The starting design is a nanobody directed at a bacterial DUF7660 domain-containing protein, whose sequence here may be a single domain. What this document describes as a structure or a change in binding is a computed prediction, not a measurement.

Target: MEDIHSRSEFVRFLENFRAEFQSSDFENTTLENFLEAMQFWIEDMDGYYQNMGKPECLGEETLTWQMLVDILEAARIYE

Starting nanobody: EVQLVESGGGLVQAGGSLRLSCVASGITRGLYFAAWYRQPPGNERDWVATILVRTIHYADSVKGRFTVSRDNAKNTLYLQMNSLEPEDTATYYCWDFRRNIWGQGTLVTVSS

Predicted structure:
């Protein structure tokens, strides 16, 4: 999947994400579990971006459309 | 308790292909947070590719030639390497970055 750079690309991502909600790849299916996984990923994610050589994704004030995608995808499974 | 074992390395001529495997044991949810790194002889480890659930990113030097895939039933991450060049010669490592566990590596040698 190519990186997402715009609002319209992200909206399309969300349409697909919602359509796949019942797939076997969703481990965190309650709102509370999903939010908890989201929180844990966000606490850890600087390590991910640093190791990928993406320092532009580091810092408390940075949030790109692709980072939102990464958060939602991780929240499906992260524990 | 979690272990990663890479395999599939070997000697190949330039222009050739290899498929590397990284088999995980002791995991319950699969290899969703993983990466491939490589270490050329006498150099530091370089990032090759990362998989975050379904999002896959590649280093520019391998885009279009390397492909990552995952088989959750086998707890295995694959790196398909095509159009190999001598510069791809390295020990290739699998990394589970959620658990911070590395495999032992598999050597790939690309001859000119």
């Amino acid at each position: 999947m190519e990186d997402i750079h715009s609002r319209s690309e992200f909206v399309r991502f969300l349409e697909n994400f919602r359509a796949e909600f019942q797939s076997s790849d969703f481990e965190n299916t309650t709102l509370e579990n999903f939010l908890e996984a989201m929180q844990f990923w966000i606490e850890d994610m600087d390590g991910y971006y640093q190791n990928m050589g993406k320092p532009e994704c580091l810092g408390e004030e940075t949030l790109t459309w692709q980072m939102l995608v990464d958060i939602l995808e991780a929240a499906r499974i992260y524990e | 308790e979690v272990q990663l074992v890479e395999s599939g390395g070997g000697l190949v001529q330039a222009g050739g292909s290899l498929r590397l495997s990284c088999v995980a044991s002791g995991i319950t949810r699969g290899l969703y947070f993983a990466a491939w790194y490589r270490q050329p002889p006498g150099n530091e480890r370089d990032w090759v590719a990362t998989i975050l659930v379904r999002t896959i990113h590649y280093a520019d030097s391998v885009k279009g030639r390397f492909t990552v895939s995952r088989d959750n039933a086998k707890n295995t991450l694959y790196l398909q390497m095509n159009s190999l060049e001598p510069e791809d010669t390295a020990t290739y490592y699998c990394w589970d970055f959620r658990r911070n566990i590395w495999g032992q590596g598999t050597l790939v040698t690309v001859s000119s």

Residues are numbered sequentially along each chain, not by an antibody scheme. The binder's F33, T50, L52 and F97, from its three CDR loops, gather around W41 and Y48 on the target's helical surface, while framework residues Y37 and W47 meet target N51 and M52. Binder R29 and R98 form salt bridges with the target's terminal E79, and binder R54 with target E20 and E73.

Each round makes one or more swaps in the reference, the best design so far, which at first is this nanobody.

## Round 1: T50D

T50, in the binder's CDR2, rests against target Y48 and M52. What does the negative charge of T50D do here?

Prediction: Binding is expected to stay about the same, so the reference stands. D50 keeps M52 but lets go of Y48, while binder L52 loses target A74 and binder H57 loses target M52. These losses do not explain the even result.

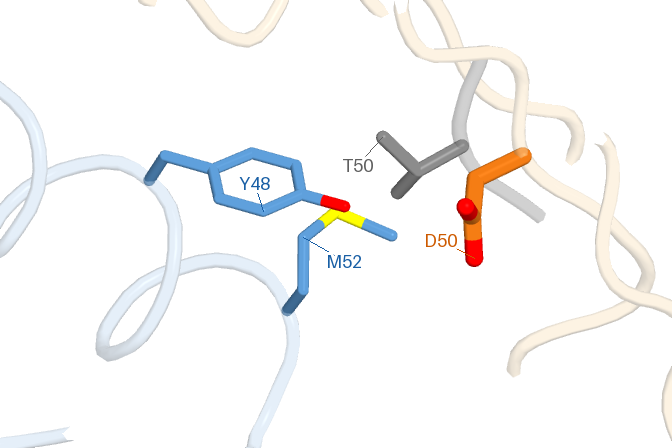
T50D beside target Y48 and M52, with the old side chain in gray, the new one in orange and target residues in blue. Throughout, dashed lines are the polar contacts of just the one model drawn; the discussion ignores those that don't recur across predictions.

## Round 2: A34V, V53G, I56T

Binder V53 lies against target E73, while A34 and I56 have no lasting contact with the target. How do A34V, V53G and I56T fare together?

Prediction: The variant is expected to be a weaker binder and is dropped. It has no reliable modelled pose. Glycine removes a contacting side chain and may loosen CDR2, but any of the swaps could be responsible.

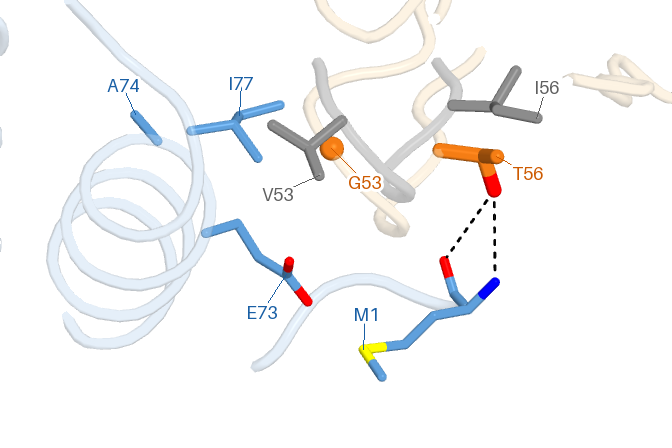
V53G and I56T with target M1, E73, A74 and I77.

## Round 3: T50I, L52Y, F97M

Binder T50 touches target Y48 and M52, L52 sits among target W41, Y48, D70 and A74, and F97 in CDR3 leans on target W41 and Y48. What comes of reshaping this cluster with T50I, L52Y and F97M?

Prediction: No clear change in binding is expected, and the reference stays. The variant's position on the target is uncertain, however, so this is poor evidence that the new side chains fit.

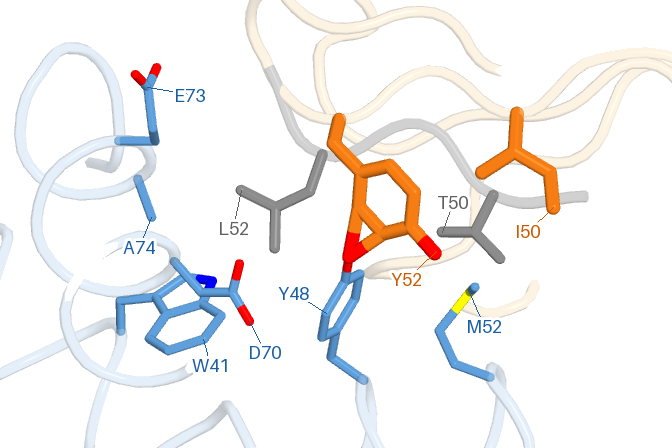
L52Y and T50I among target W41, Y48, M52, D70, E73 and A74.

## Round 4: T50I, R99K

Binder T50 contacts target Y48 and M52, and R99 in CDR3 only grazes target E79. What happens with T50I and R99K?

Prediction: Expected binding is level with the reference, and neither swap is kept. I50 adds target N51 to the old contacts, binder L52 gains target E73, and K99 holds nothing steadily. Isoleucine, branched like threonine, seems to fit without offering a clear advantage.

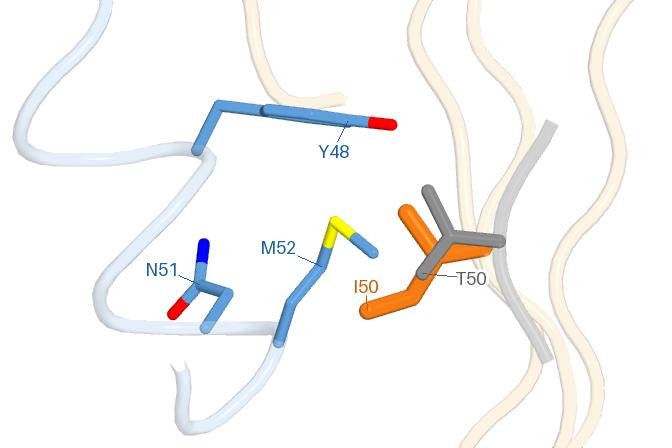
T50I next to target Y48, N51 and M52.

## Round 5: L52Y, V53K, R99K

Binder L52 nestles against target W41, Y48, D70 and A74, V53 meets target E73, and R99 brushes target E79. What is the effect of L52Y, V53K and R99K?

Prediction: A weaker binder is expected, with no dependable pose, and it is set aside. Lysine might seem a natural partner for E73, but longer side chains at both 52 and 53 may crowd the interface. Their effects cannot be separated.

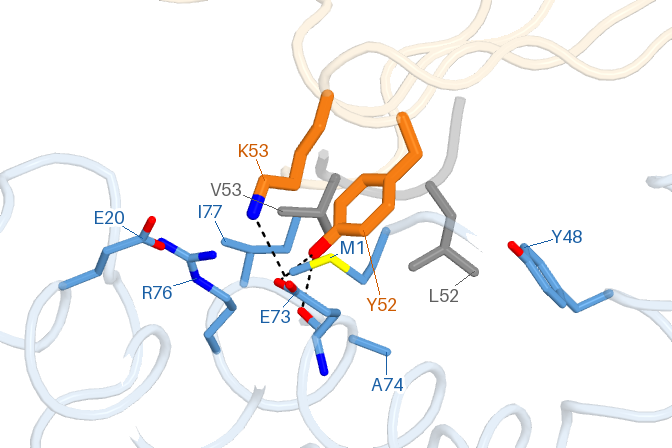
L52Y and V53K with target residues including Y48, E73, A74, R76 and I77.

## Round 6: I56E

I56, in the binder's CDR2, has no steady partner on the target. Does the charge introduced by I56E matter?

Prediction: The variant is expected to bind about as well as the reference, which is retained. E56 makes only glancing contact with target M1, and binder L52 picks up target E73. Position 56 probably lies too far out to contribute much.

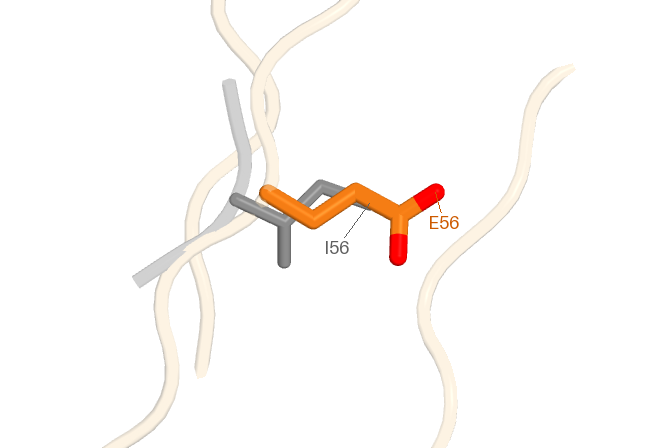
I56E, with no target residue near enough to be drawn.

## Round 7: I56Y

The reference still has I56, free of steady target contact. What does an aromatic ring do there, in I56Y?

Prediction: Again, expected binding hardly moves, and the swap is left behind. This fits a peripheral position, though the pose is too uncertain to say where the tyrosine goes.

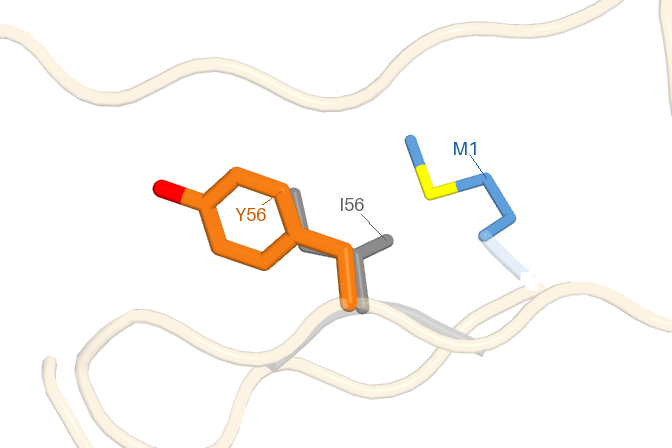
I56Y near target M1.

## Round 8: R29I, L52D, R54K

R29 in the binder's CDR1 lies along target E27, I77 and E79, hydrogen bonding to the I77 backbone and pairing with E79. Binder L52 contacts target W41, Y48, D70 and A74, and binder R54 bridges target E20 and E73. How do R29I, L52D and R54K change things?

Prediction: This combination is expected to be a weaker binder and goes no further. No trustworthy pose emerges. Aspartate among aromatic rings and beside target D70 is a plausible cause, as is the loss of R29's polar bonds.

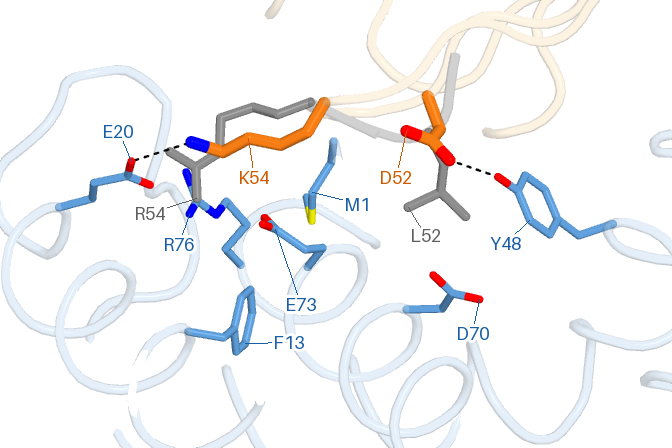
R54K and L52D with target residues including E20, Y48, D70, E73 and R76.

## Round 9: R54G, F97E

Binder R54 has salt bridges to target E20 and E73, and sits near the like charge of target R76. Binder F97 lies against target W41 and Y48. What follows from R54G and F97E?

Prediction: The pair is expected to make a stronger binder, which becomes the reference. G54 hydrogen bonds to target E73 through its backbone, and E97 lightly touches target Y48 and N51.

Binder R29 shifts toward target S24 and D25, bonding to their backbones and giving up its packing on I77 and its salt bridge with E79. Binder Y32 also leaves I77. Relief of the repulsion with R76 may help, as may the resettling of the loops, but neither swap can be credited alone.

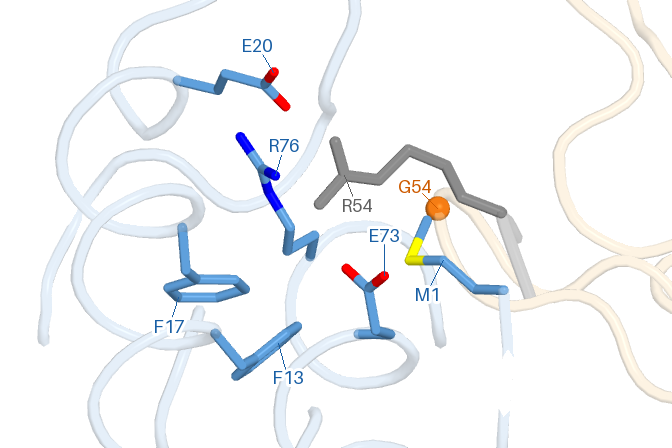
R54G with target residues including E20, E73 and R76.

## Round 10: F33L

F33, in the binder's CDR1, now rests on target W41 and Y48. What does the smaller, nonaromatic side chain of F33L do?

Prediction: A stronger binder is expected, and F33L is carried forward. Leucine keeps both partners. Binder Y32 regains target I77, E97 hydrogen bonds to target N51, and R98 bonds to the target's I77 backbone, although binder R29 loses its hold on target D25. Leucine probably covers the same hydrophobic patch while leaving its neighbors room to settle.

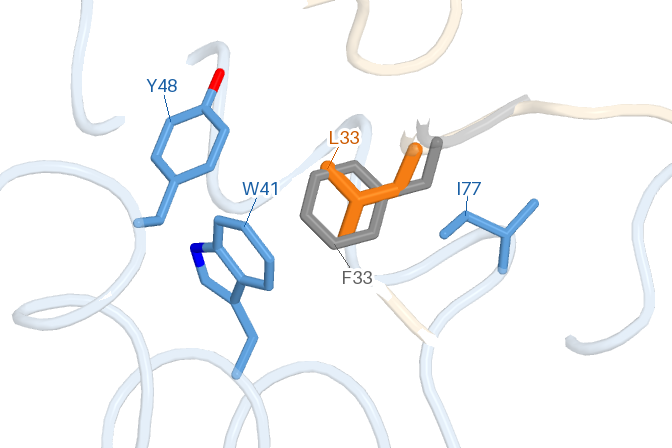
F33L with target W41, Y48 and I77.

## Round 11: T50K, H57Y

Binder T50 sits against target Y48 and M52, and binder H57 against target M52 and Q66. How does the design respond to T50K with H57Y?

Prediction: It is expected to be a much weaker binder, and both swaps are discarded. No pose is reliable. Position 50 has tolerated aspartate and isoleucine, so lysine's length and positive charge may be the trouble, or the larger ring at 57 may crowd M52.

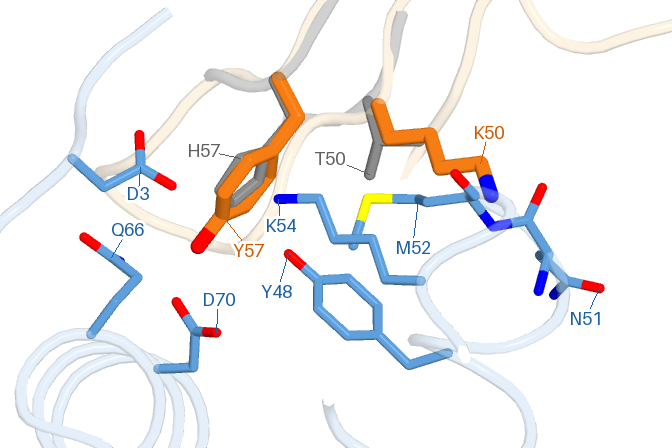
H57Y and T50K laid onto the reference's pose, with target residues including Y48, M52, K54 and Q66.

## Round 12: H57T

The ring of binder H57 contacts target M52 and Q66. What does the shorter side chain of H57T do?

Prediction: The result is expected to be a weaker binder, so histidine stays. T57 touches M52 but no longer Q66, while binder R98 gains contact with target E79. Threonine probably covers less of this surface than the ring does.

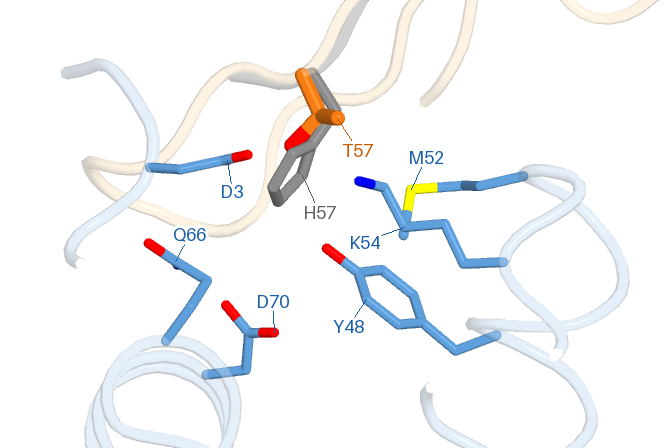
H57T with target residues including M52, K54 and Q66.

## Round 13: V53Q

Binder V53 now lies against target F26 and E73. How does the longer, polar side chain of V53Q fare?

Prediction: This swap alone is expected to give a much weaker binder, and it is not kept. The pose is uncertain, so the reason can only be inferred. The site may need a compact hydrophobic side chain, which would also fit the earlier variants with glycine and lysine here.

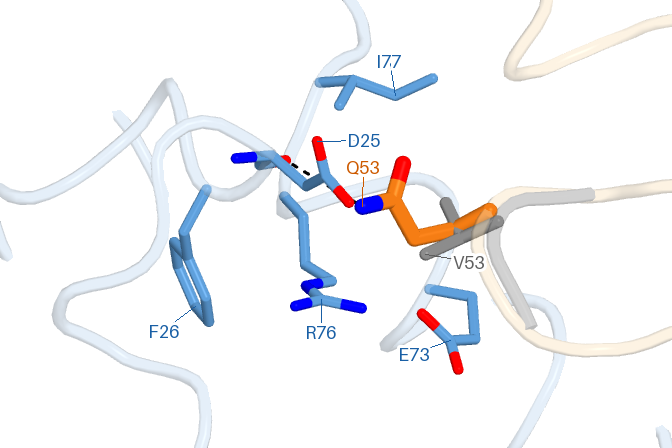
V53Q among target D25, F26, E73, R76 and I77.

## Round 14: G54T

Binder G54 hydrogen bonds to target E73 through its backbone. What does adding a small side chain with G54T change?

Prediction: Binding is expected to be much as before, and the reference keeps glycine. T54 both hydrogen bonds to and rests on E73, and binder H57 gains target K54. The position evidently has room for a side chain, though these contacts bring no clear benefit.

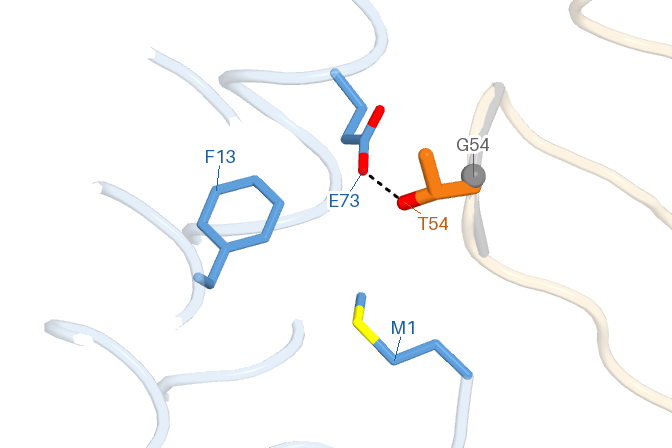
G54T with target M1, F13 and E73.

## Round 15: Y58V

Y58, in the binder's CDR2, makes no lasting contact with the target. Does Y58V have an effect?

Prediction: Essentially none is expected on binding, and the reference is unchanged. Valine also stays clear of the target, which probably explains the indifference.

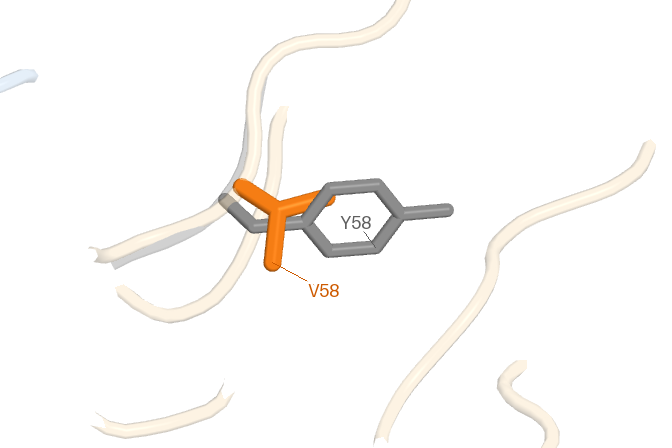
Y58V, with no target residue close enough to appear.

## Round 16: R29L, E97G

Binder R29 now lies against target E27 and forms a salt bridge with it, and binder E97 hydrogen bonds to target N51. What happens under R29L and E97G?

Prediction: A much weaker binder is expected, so both original residues remain. L29 still touches E27 but cannot pair with its charge, and G97 has no steady contact. Binder Y32, T50 and L52 also lose packing on target D25, M52 and Y48, respectively. Removing these polar anchors seems to loosen the wider interface, though the share of each is unknown.

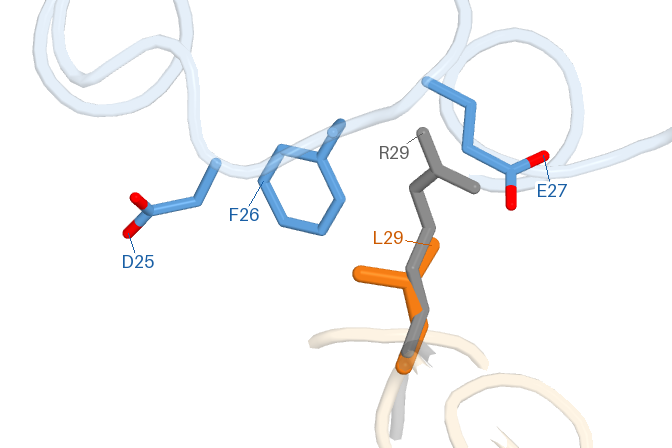
R29L beside target D25, F26 and E27.

## Round 17: L33D, T55I, R98Y

Binder L33 covers target W41 and Y48, T55 hydrogen bonds to target E73 through backbone and side chain, and R98 bonds to the target's I77 backbone. What do L33D, T55I and R98Y do together?

Prediction: The variant is expected to be a far weaker binder and is dropped. It lacks a dependable pose. Burying aspartate against aromatic rings is probably costly, and isoleucine has no hydroxyl for E73, but no swap is tested alone.

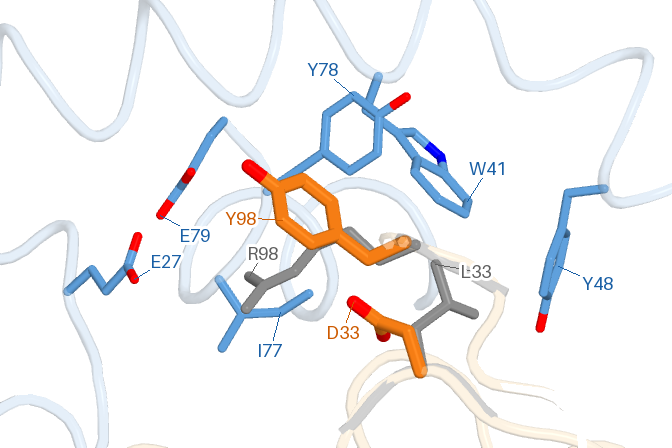
R98Y and L33D laid onto the reference's pose, with target residues including W41, Y48, I77, Y78 and E79.

## Round 18: Y32R, W95Y

Y32 in the binder's CDR1 hydrogen bonds to target D25 and lies against D25, F26 and I77. W95 in CDR3 rests on target N51. How do Y32R and W95Y fare?

Prediction: They are expected to yield a weaker binder, and the reference holds. R32 forms salt bridges with target D25 and E27 but leaves F26 and I77, and Y95 loses steady contact. Binder R70 pairs with target D25, V53 trades target F26 for D25 and R76, and T50 loses target M52. The new, probably exposed charge pairs may not repay the lost hydrophobic packing.

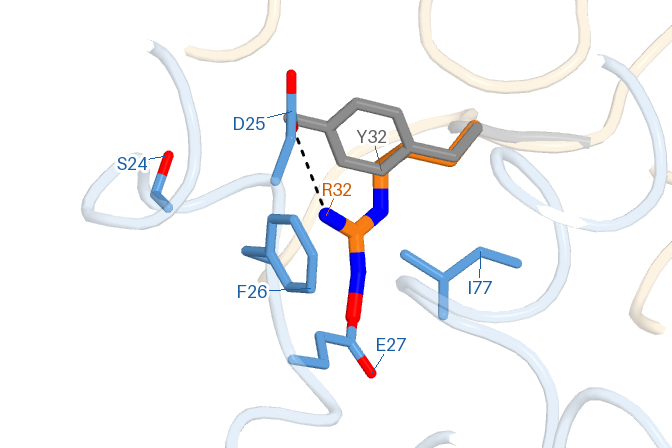
Y32R with target S24, D25, F26, E27 and I77.

## Round 19: Y32I, G54H, R98N

Binder Y32 contacts target D25, F26 and I77, G54 bonds through its backbone to target E73, and R98 bonds to the target's I77 backbone. What comes of Y32I, G54H and R98N?

Prediction: This variant is expected to be a stronger binder and becomes the reference. I32 keeps contact with I77, H54 rests on and hydrogen bonds to target E20, and N98 bonds to the backbone at target I77 and E79 while touching Y78.

Binder R29 shifts its packing from target E27 to D25 and F26, H57 exchanges target Q66 for K54, and W95 leaves target N51. Well-placed neutral hydrogen bonds may explain the gain, but the credit belongs to the set.

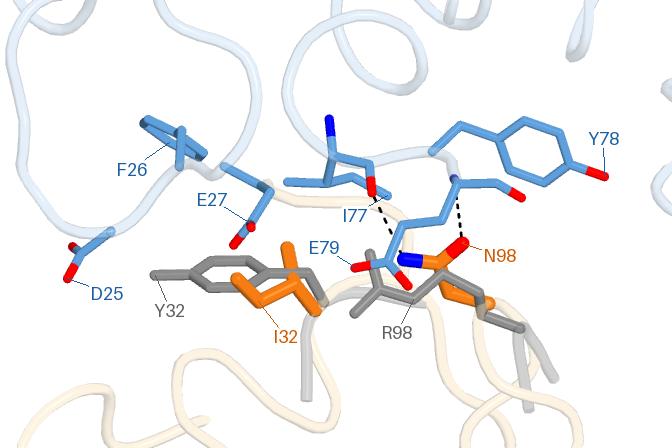
R98N and Y32I with target D25, F26, E27, I77, Y78 and E79.

## What this target wants

The best design overall comes from round 19 and differs from the start by Y32I, F33L, R54H, F97E and R98N. It is expected to be a much stronger binder than the start, and its interface is modelled with confidence.

Final nanobody: EVQLVESGGGLVQAGGSLRLSCVASGITRGLILAAWYRQPPGNERDWVATILVHTIHYADSVKGRFTVSRDNAKNTLYLQMNSLEPEDTATYYCWDENRNIWGQGTLVTVSS

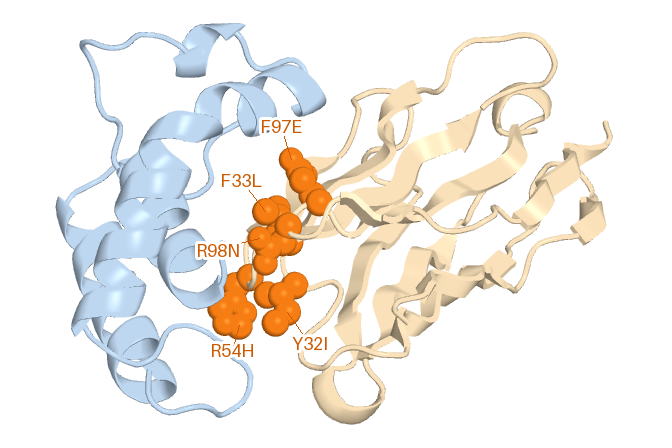
The whole final complex, with the target in pale blue, the binder in pale orange and side chains that differ from the start as orange spheres.

The predictions favor a hydrophobic center built from modest side chains. Binder L33 and L52 cover target W41 and Y48, V53 meets target F26 and E73, and I32 meets target I77. Binder W47, T50 and H57 surround target M52. Single swaps give the clearest support, favoring leucine over phenylalanine at 33, valine over glutamine at 53 and histidine over threonine at 57.

Around that center, they favor specific polar partners, though this evidence comes from combined swaps. Binder R29 pairs with target E27, H54 bonds to target E20, E97 to target N51, and N98 to the backbone at the target's tail. Binder N72 and R99 also reach target D25 and E79. Binder positions 56 and 58 seem to matter little.

The predictions argue against aspartate at binder positions 33 or 52, long polar side chains at 53, lysine at 50 together with tyrosine at 57, and stripping the polar groups from 29 and 97 together. Although the target is acidic, they do not simply reward positive charge: the best design has shed arginines at 54 and 98, and the variant that trades hydrophobic contact for salt bridges at 32 is expected to bind more weakly.